Side-chain changes in a minibinder against a bacterial lipoprotein

The target was a bacterial lipoprotein. Its site comprised a largely hydrophobic helix, neighbouring strands and loops rich in charged residues.

Target sequence: MSRLLLTLVLSALLAGCHRATFEDSVLQKSDVKYRVGPLSNDVWERRGFDDNDLAFVERGDTGRIIATNATCRDHDDPSLQVLTKHLLMGFTERQDLGQRTFTLDDREALRSRYVAKLDGVPVSLELVVVKKDNCVFDFSYIAPVGAADARMADFESLFQGFRAERQR

Starting binder, 79 residues: MSEEAERVLRAVRRDPQLRELLEEDKEEAAASAEEPLSEEELIERAARRPLFAVRRVFGRRGDAVSLEEMVEFVREVLR

Predicted starting complex, target first:
């Protein structure tokens, strides 16, 4: 019993060595390293989900969430518009409220705003996508409809501080 | 197919614009090809984009979906 429990704990620790790390606003995982702008720990709580590189939930159950992902693979190099549409898979009743390009970390990035439904719940979405070094980086801010403006500056601070680094 | 892959693809299937998105992926694959591709070759190329996308949307859970499973999924949606 004790040896089995120790083996399970040790296996979990070894699996953790393959997990992303996040220190000093820098996310690092097996094939990519990137910085984000800081968020206040008084406002945002980081959740350790395997679904995203970083996920921050606003304290106080406000329904506001900020998430980031980096995905690095050989791919057909889809446009920023296609990459944005793919982030919306599963949402219904989408209303496109505008898109604009801008420069982020010396690359063209696309910022998009939507209102949509997820499982019937209306939400506001602010999405940012940028490609660098054969990786796609995306930044998402989800809020209840009508509630996005309150923390938009926090989301902007986070993605505007984005910097990608090549690990090799 | 694993239970996790089934859950991911079921969530993707809810998108009422999914067929349109996948048709766009197939059209772009055809436009980028140096030679005409068969329908099956187009589906196989087109499936790479949604496969990449599920990792962006579902993180590690998206890793449960194999290329072969995504190819079959795309074939079914576009049938």
């Amino acid at each position: 019993m004790s040896r089995l429990l120790l083996t399970l704990v040790l296996s979990a620790l070894l699996a953790g060595c393959h997990r992303a790390t996040f220190e000093d606003s820098v996310l690092q995982k097996s094939d990519v390293k990137y910085r984000v702008g800081p968020l206040s720990n008084d406002v945002w709580e980081r959740r350790g989900f395997d679904d995203n590189d970083l996920a921050f939930v606003e304290r106080g159950d406000t329904g506001r969430i900020i998430a980031t992902n980096a995905t690095c693979r050989d791919h057909d190099d889809p446009s920023l518009q296609v990459l944005t549409k793919h982030l919306l898979m599963g949402f219904t009743e989408r209303q496109d409220l505008g898109q604009r390009t801008f420069t982020l970390d010396d690359r063209e990035a696309l910022r998009s705003r939507y209102v949509a439904k997820l499982d019937g719940v209306p939400v506001s979405l602010e999405l940012v996508v940028v490609k660098k070094d054969n990786c796609v980086f995306d930044f998402s801010y989800i809020a209840p409809v009508g509630a996005a403006d309150a923390r938009m500056a926090d989301f902007e601070s986070l993605f505007q501080g984005f910097r990608a680094e090549r690990q090799r | 197919m694993s239970e996790e892959a089934e859950r991911v693809l079921r969530a993707v299937r809810r998108d009422p614009q999914l067929r349109e998105l996948l048709e766009e992926d197939k059209e772009e694959a055809a436009a980028s090809a140096e030679e005409p591709l068969s329908e099956e070759e187009l589906i196989e190329r087109a499936a790479r984009r949604p496969l990449f996308a599920v990792r962006r949307v579902f993180g590690r859970r998206g890793d449960a979906v194999s290329l072969e499973e995504m190819v079959e999924f795309v074939r079914e949606v576009l049938r």

All structures and binding effects described here were predicted by computation, and none was measured.

In the starting model, binder helix 3 laid Phe52 and Arg56 across the target's strands and helix, while helix 2 met target Lys85, His86 and Met89. Each candidate was built from, and compared with, the best design so far, termed the working design.

Candidate 1. With leucine in place of Ala11, threonine in place of Asp25, aspartate in place of Leu51 and glutamine in place of Arg55, the complex was predicted to be far less stable than the starting one. Binder Asp25 had hydrogen-bonded to target His86, whereas the other three had made little or no contact. The variant could not be placed reliably, and no single change could be blamed.

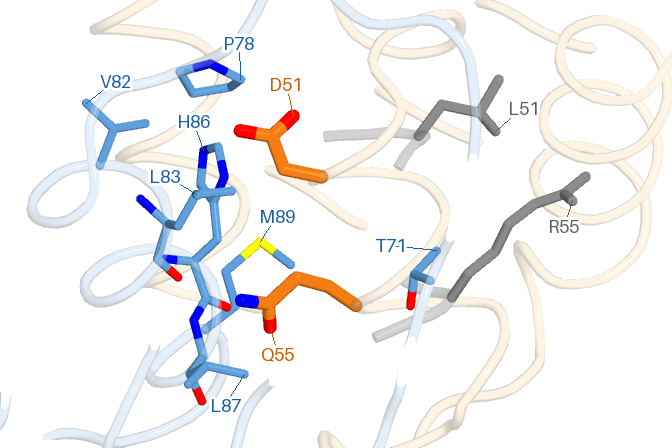
Aspartate and glutamine (orange) in place of Leu51 and Arg55 (gray), overlaid on the earlier pose, with target residues including Thr71, Leu83 and His86 (blue). Only one of the repeated predictions is pictured each time, with dashes for its possible hydrogen bonds; the text goes by what most predictions agree on, which may be fewer bonds.

Candidate 2. The computed effect of leucine in place of Ala11, glutamate in place of Arg49, tryptophan in place of Arg55 and leucine in place of Arg61 was a large reduction in binding. Binder Arg49 had rested against target Pro78, and Arg61 had formed a salt bridge with target Asp51. No dependable binding arrangement emerged. Removing three arginines near acidic target loops may have contributed.

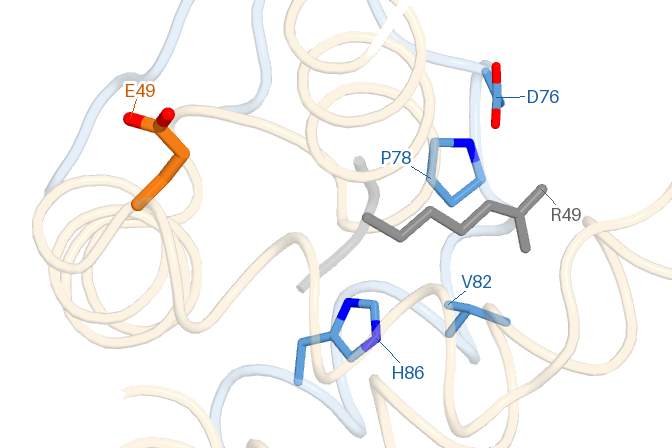
Glutamate in place of Arg49, overlaid on the earlier pose, with target Asp76, Pro78, Val82 and His86.

Candidate 3. The variant with asparagine in place of Phe58 was predicted to bind far more strongly, and became the working design. In helix 3, phenylalanine had only grazed target Asp51, and asparagine grazed both Asp50 and Asp51. Binder Arg49 gained contact with target Val82. A small polar group may have suited this acidic edge better than an aromatic ring, although the contacts hardly explained so large a gain.

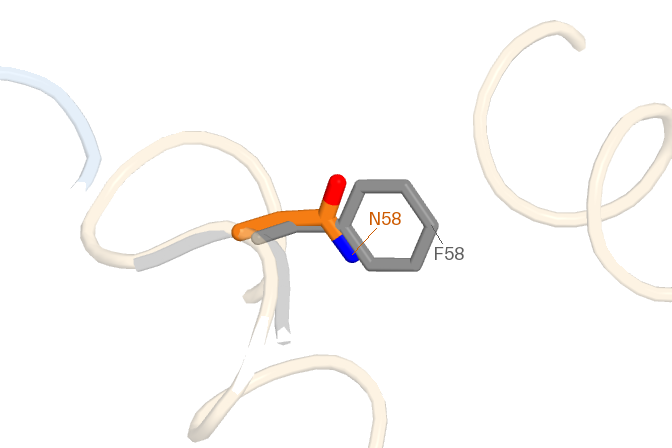
Asparagine in place of Phe58, with no target residue near enough to be drawn.

Candidate 4. Modelled binding with methionine in place of Pro50 was greatly improved, and the change was carried forward. Both residues lay against target Met89. Binder Glu24 gained packing with target Val82 and Lys85, and binder Glu28 a hydrogen bond to the backbone of target Ser79, while binder Val12, Arg14 and Asp15 lost contacts. Methionine restores a backbone hydrogen-bond donor and offers a flexible hydrophobic chain, which may have steadied helix 3 and let helix 2 settle closer.

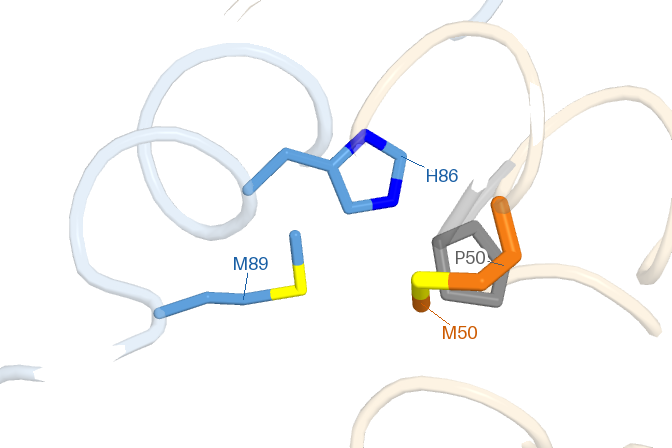
Methionine in place of Pro50, with target His86 and Met89.

Candidate 5. Carrying proline in place of Arg60, the modelled complex appeared about as stable as the working design, which was retained. Proline packed against target Asp50, which arginine had only brushed, but closer contact at this edge brought no evident benefit.

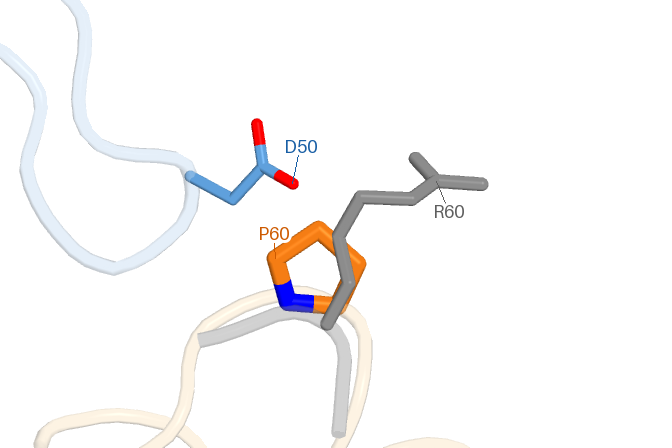
Proline in place of Arg60, with target Asp50.

Candidate 6. The predicted effect of lysine in place of Arg45, methionine in place of Phe52, glycine in place of Ala53 and isoleucine in place of Arg56 was a steep fall in binding. The variant had no reliable placement. On the target, Asp76 had paired with binder Arg45, Leu83 and Val136 had supported binder Phe52, and His86 had met binder Ala53. Isoleucine could reproduce neither the salt bridge from Arg56 to target Asp138 nor its hydrogen bond to the backbone of target Leu83. Disturbing any of these could have mattered.

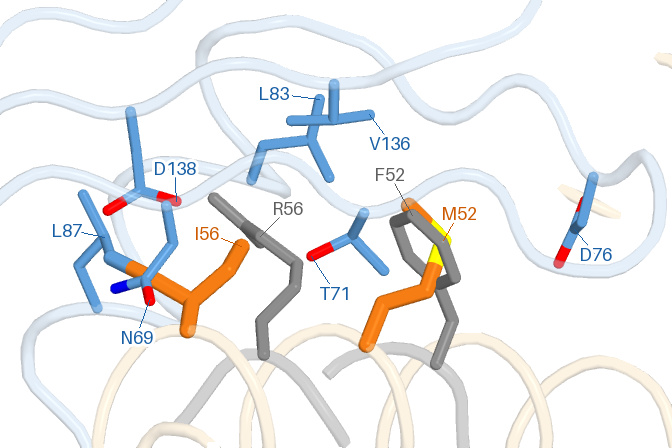
Isoleucine in place of Arg56 and methionine in place of Phe52, with target residues including Leu83, Val136 and Asp138.

Candidate 7. The variant with phenylalanine in place of Leu21 was expected to bind far more weakly than the working design. From helix 2, leucine had contacted target His86 and Met89; the ring met Met89 and Arg94 instead. Binder Asp15 lost its salt bridge to target Arg94, and binder Glu24 and Glu28 also lost contacts, although binder Arg61 paired with target Asp51. The bulkier ring probably unsettled the seating of helix 2.

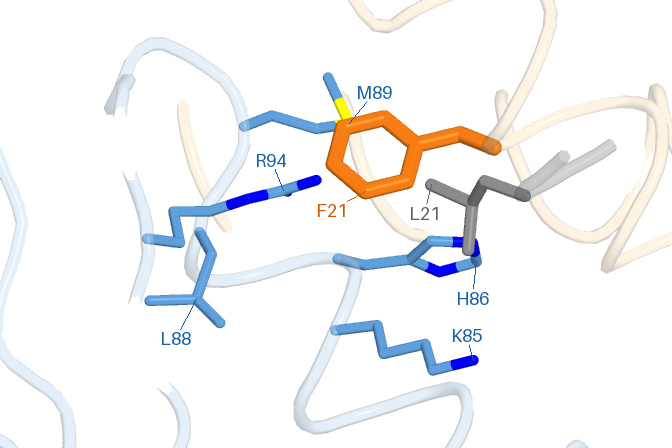
Phenylalanine in place of Leu21, with target residues including His86, Met89 and Arg94.

Candidate 8. Computed binding with methionine in place of Arg61 was essentially unchanged, and the change was not adopted. This helix 4 arginine had scarcely reached target Asp50, and methionine made no lasting contact, suggesting that the charge was dispensable.

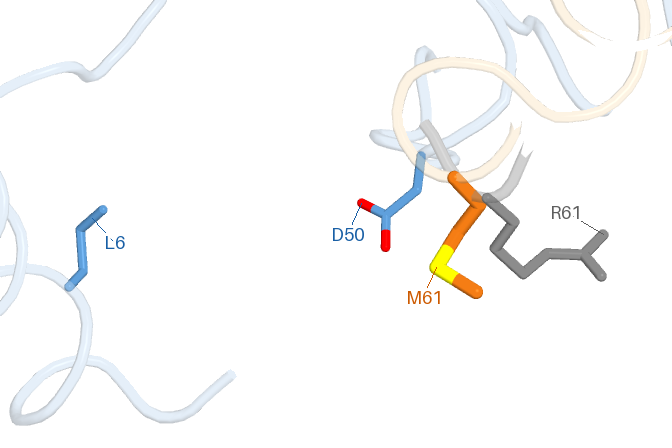
Methionine in place of Arg61, with target Leu6 and Asp50.

Candidate 9. Carrying valine in place of Phe52, the modelled complex appeared far less stable than the working design. The ring had spanned target Thr71, His75, Leu83 and Val136, whereas valine met only Arg73. Binder Arg49 also lost its hydrogen bond to the backbone of target Asp76. Valine was presumably too short to fill this pocket.

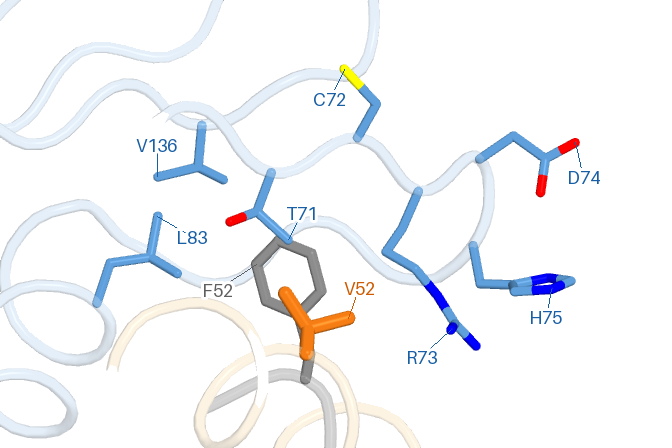
Valine in place of Phe52, with target residues including Thr71, Arg73, His75, Leu83 and Val136.

Candidate 10. The predicted effect of alanine in place of Lys26, aspartate in place of Glu28, proline in place of Arg61 and serine in place of Arg79 was an improvement in binding, and all four entered the working design. Only Asp28 made steady contact, preserving glutamate's hydrogen bonds to target Ser79 and its packing with Ser79 and Val82. Binder Leu21, Arg48 and Arg55 gained contacts with target Lys85, Asp76 and Arg73, respectively, while binder Glu24 left target Val82. The gain could not be assigned to one change.

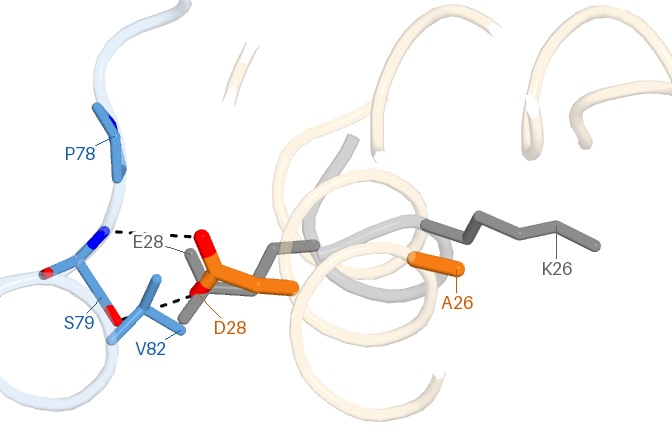
Aspartate in place of Glu28 and alanine in place of Lys26, with target Pro78, Ser79 and Val82.

Candidate 11. The variant with lysine in place of Val57 had predicted binding on par with the working design and was set aside. Valine had skimmed target Asp51, His86 and Met89; the longer lysine hydrogen-bonded to the Met89 backbone. Binder Val12 regained contact with target Met89, but binder Arg56 lost target Val136, possibly offsetting these gains.

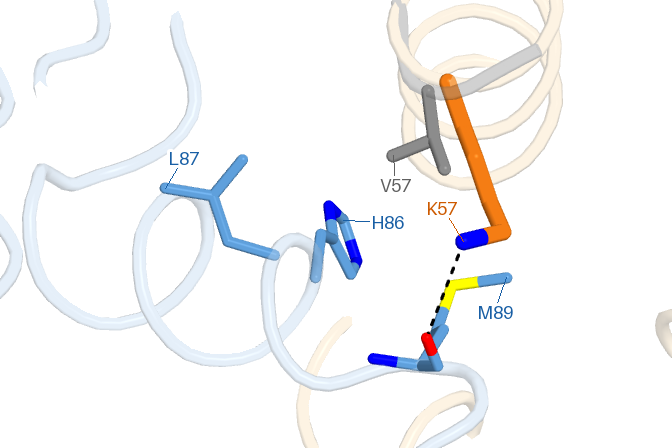
Lysine in place of Val57, with target His86, Leu87 and Met89.

Candidate 12. Modelled binding with histidine in place of Ala53 stayed about the same, so alanine was kept. Histidine maintained contact with target His86 and also reached Met89. Binder Asp15 gained contacts with target Met89 and Gly90, while binder Arg56 again lost target Val136. The position appeared to accommodate a ring without profiting from it.

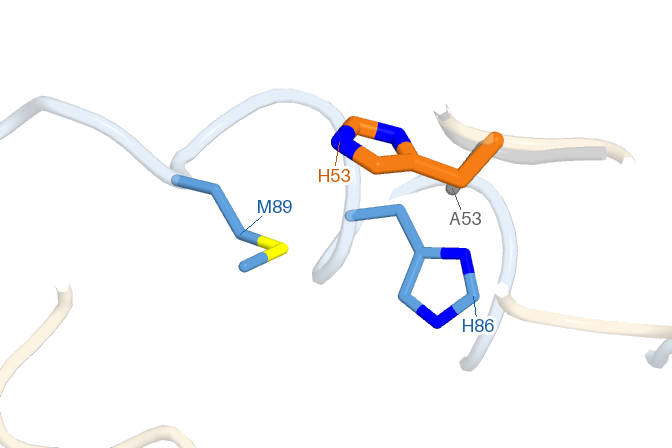
Histidine in place of Ala53, with target His86 and Met89.

Candidate 13. With leucine in place of Phe52, the complex was computed to be far less stable than the working design. The binder adopted a different orientation, with leucine against target Asp51 and Asn69 rather than in the pocket around Leu83 and Val136. Together with the valine result, this suggested that the pocket needed a broad, flat ring and that hydrophobicity alone was insufficient.

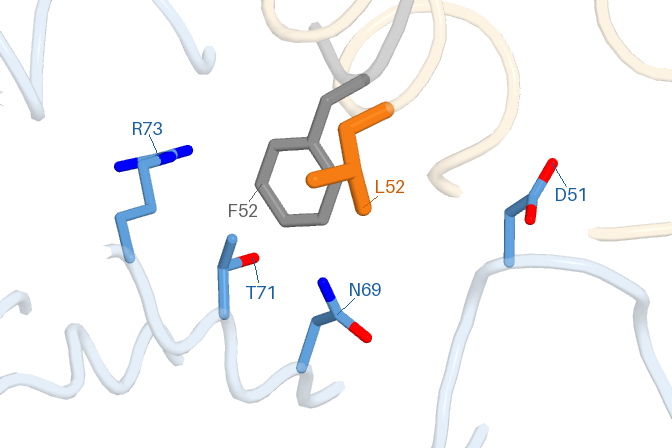
Leucine in place of Phe52, with the earlier binder overlaid on the new pose, and target Asp51, Asn69, Thr71 and Arg73.

Candidate 14. The expected effect of threonine in place of Asp25, asparagine in place of Arg45, glutamine in place of Phe52 and leucine in place of Val57 was a large loss of binding. The binder shifted, bringing Leu57 against target Phe91 and Ile142. Threonine kept the hydrogen bond to target His86, asparagine traded the salt bridge with target Asp76 for a hydrogen bond, and glutamine only grazed target Thr71. Losing the ring was a plausible cause, given the earlier single changes, but was not isolated here.

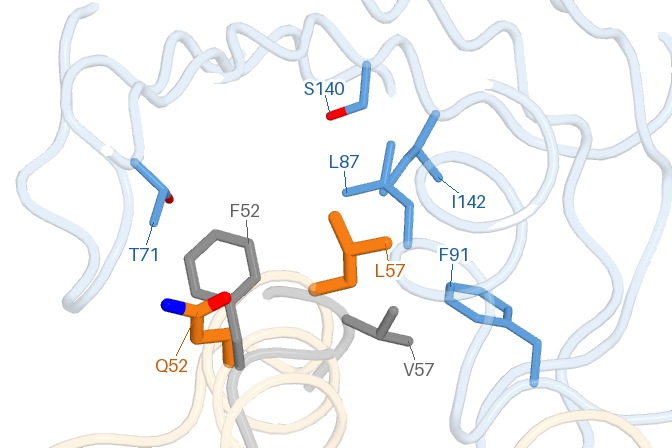
Glutamine in place of Phe52 and leucine in place of Val57, with the earlier binder overlaid on the new pose, and target residues including Thr71, Phe91 and Ile142.

Candidate 15. The variant with aspartate in place of Glu24 was predicted to bind about as well as the working design, which stood. The shorter side chain lost packing against target Lys85 but kept the salt bridge, suggesting that the extra length added little.

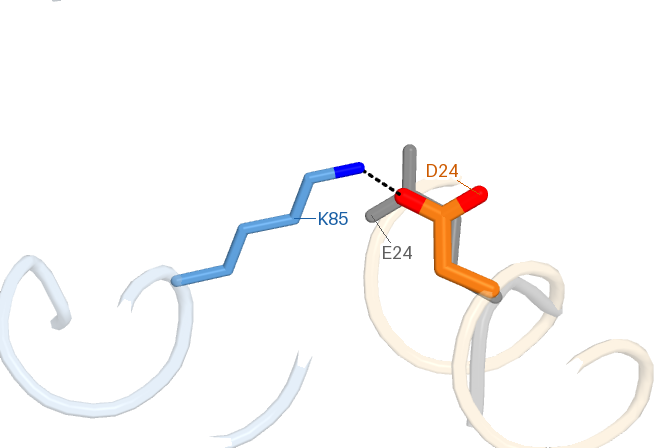
Aspartate in place of Glu24, with target Lys85.

The best design overall was candidate 10, predicted to bind far better than the start, with a confidently modelled interface. It carried the new residues Ala26, Asp28, Met50, Asn58, Pro61 and Ser79.

Final sequence: MSEEAERVLRAVRRDPQLRELLEEDAEDAAASAEEPLSEEELIERAARRMLFAVRRVNGRPGDAVSLEEMVEFVREVLS

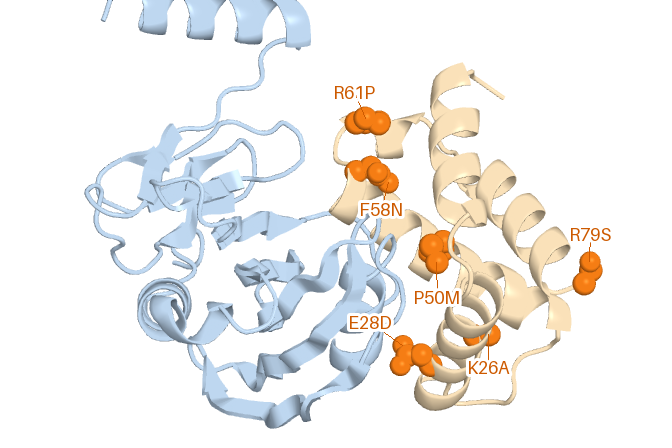
The final complex, with the target pale blue, the binder pale orange and side chains differing from the start as orange spheres.

The predictions favored an interface centred on binder helix 3, with phenylalanine at 52 in the pocket of target Thr71, Arg73, His75, Leu83 and Val136, methionine at 50 against target Met89, and polar asparagine at 58. Binder Arg45 and Arg49 paired with target Asp76, and binder Arg56 with target Asp138, although none was changed alone. On helix 2, the favored design placed leucine at 21 against the target helix, an acid at 24 opposite target Lys85, and hydrogen-bonding groups at 25 and 28 toward target His86 and Ser79. Single changes at binder positions 53, 57, 60 and 61 were tolerated without gain. The predictions disfavored smaller aliphatic residues at 52, phenylalanine at 21, and the combined changes that removed helix 3 arginines.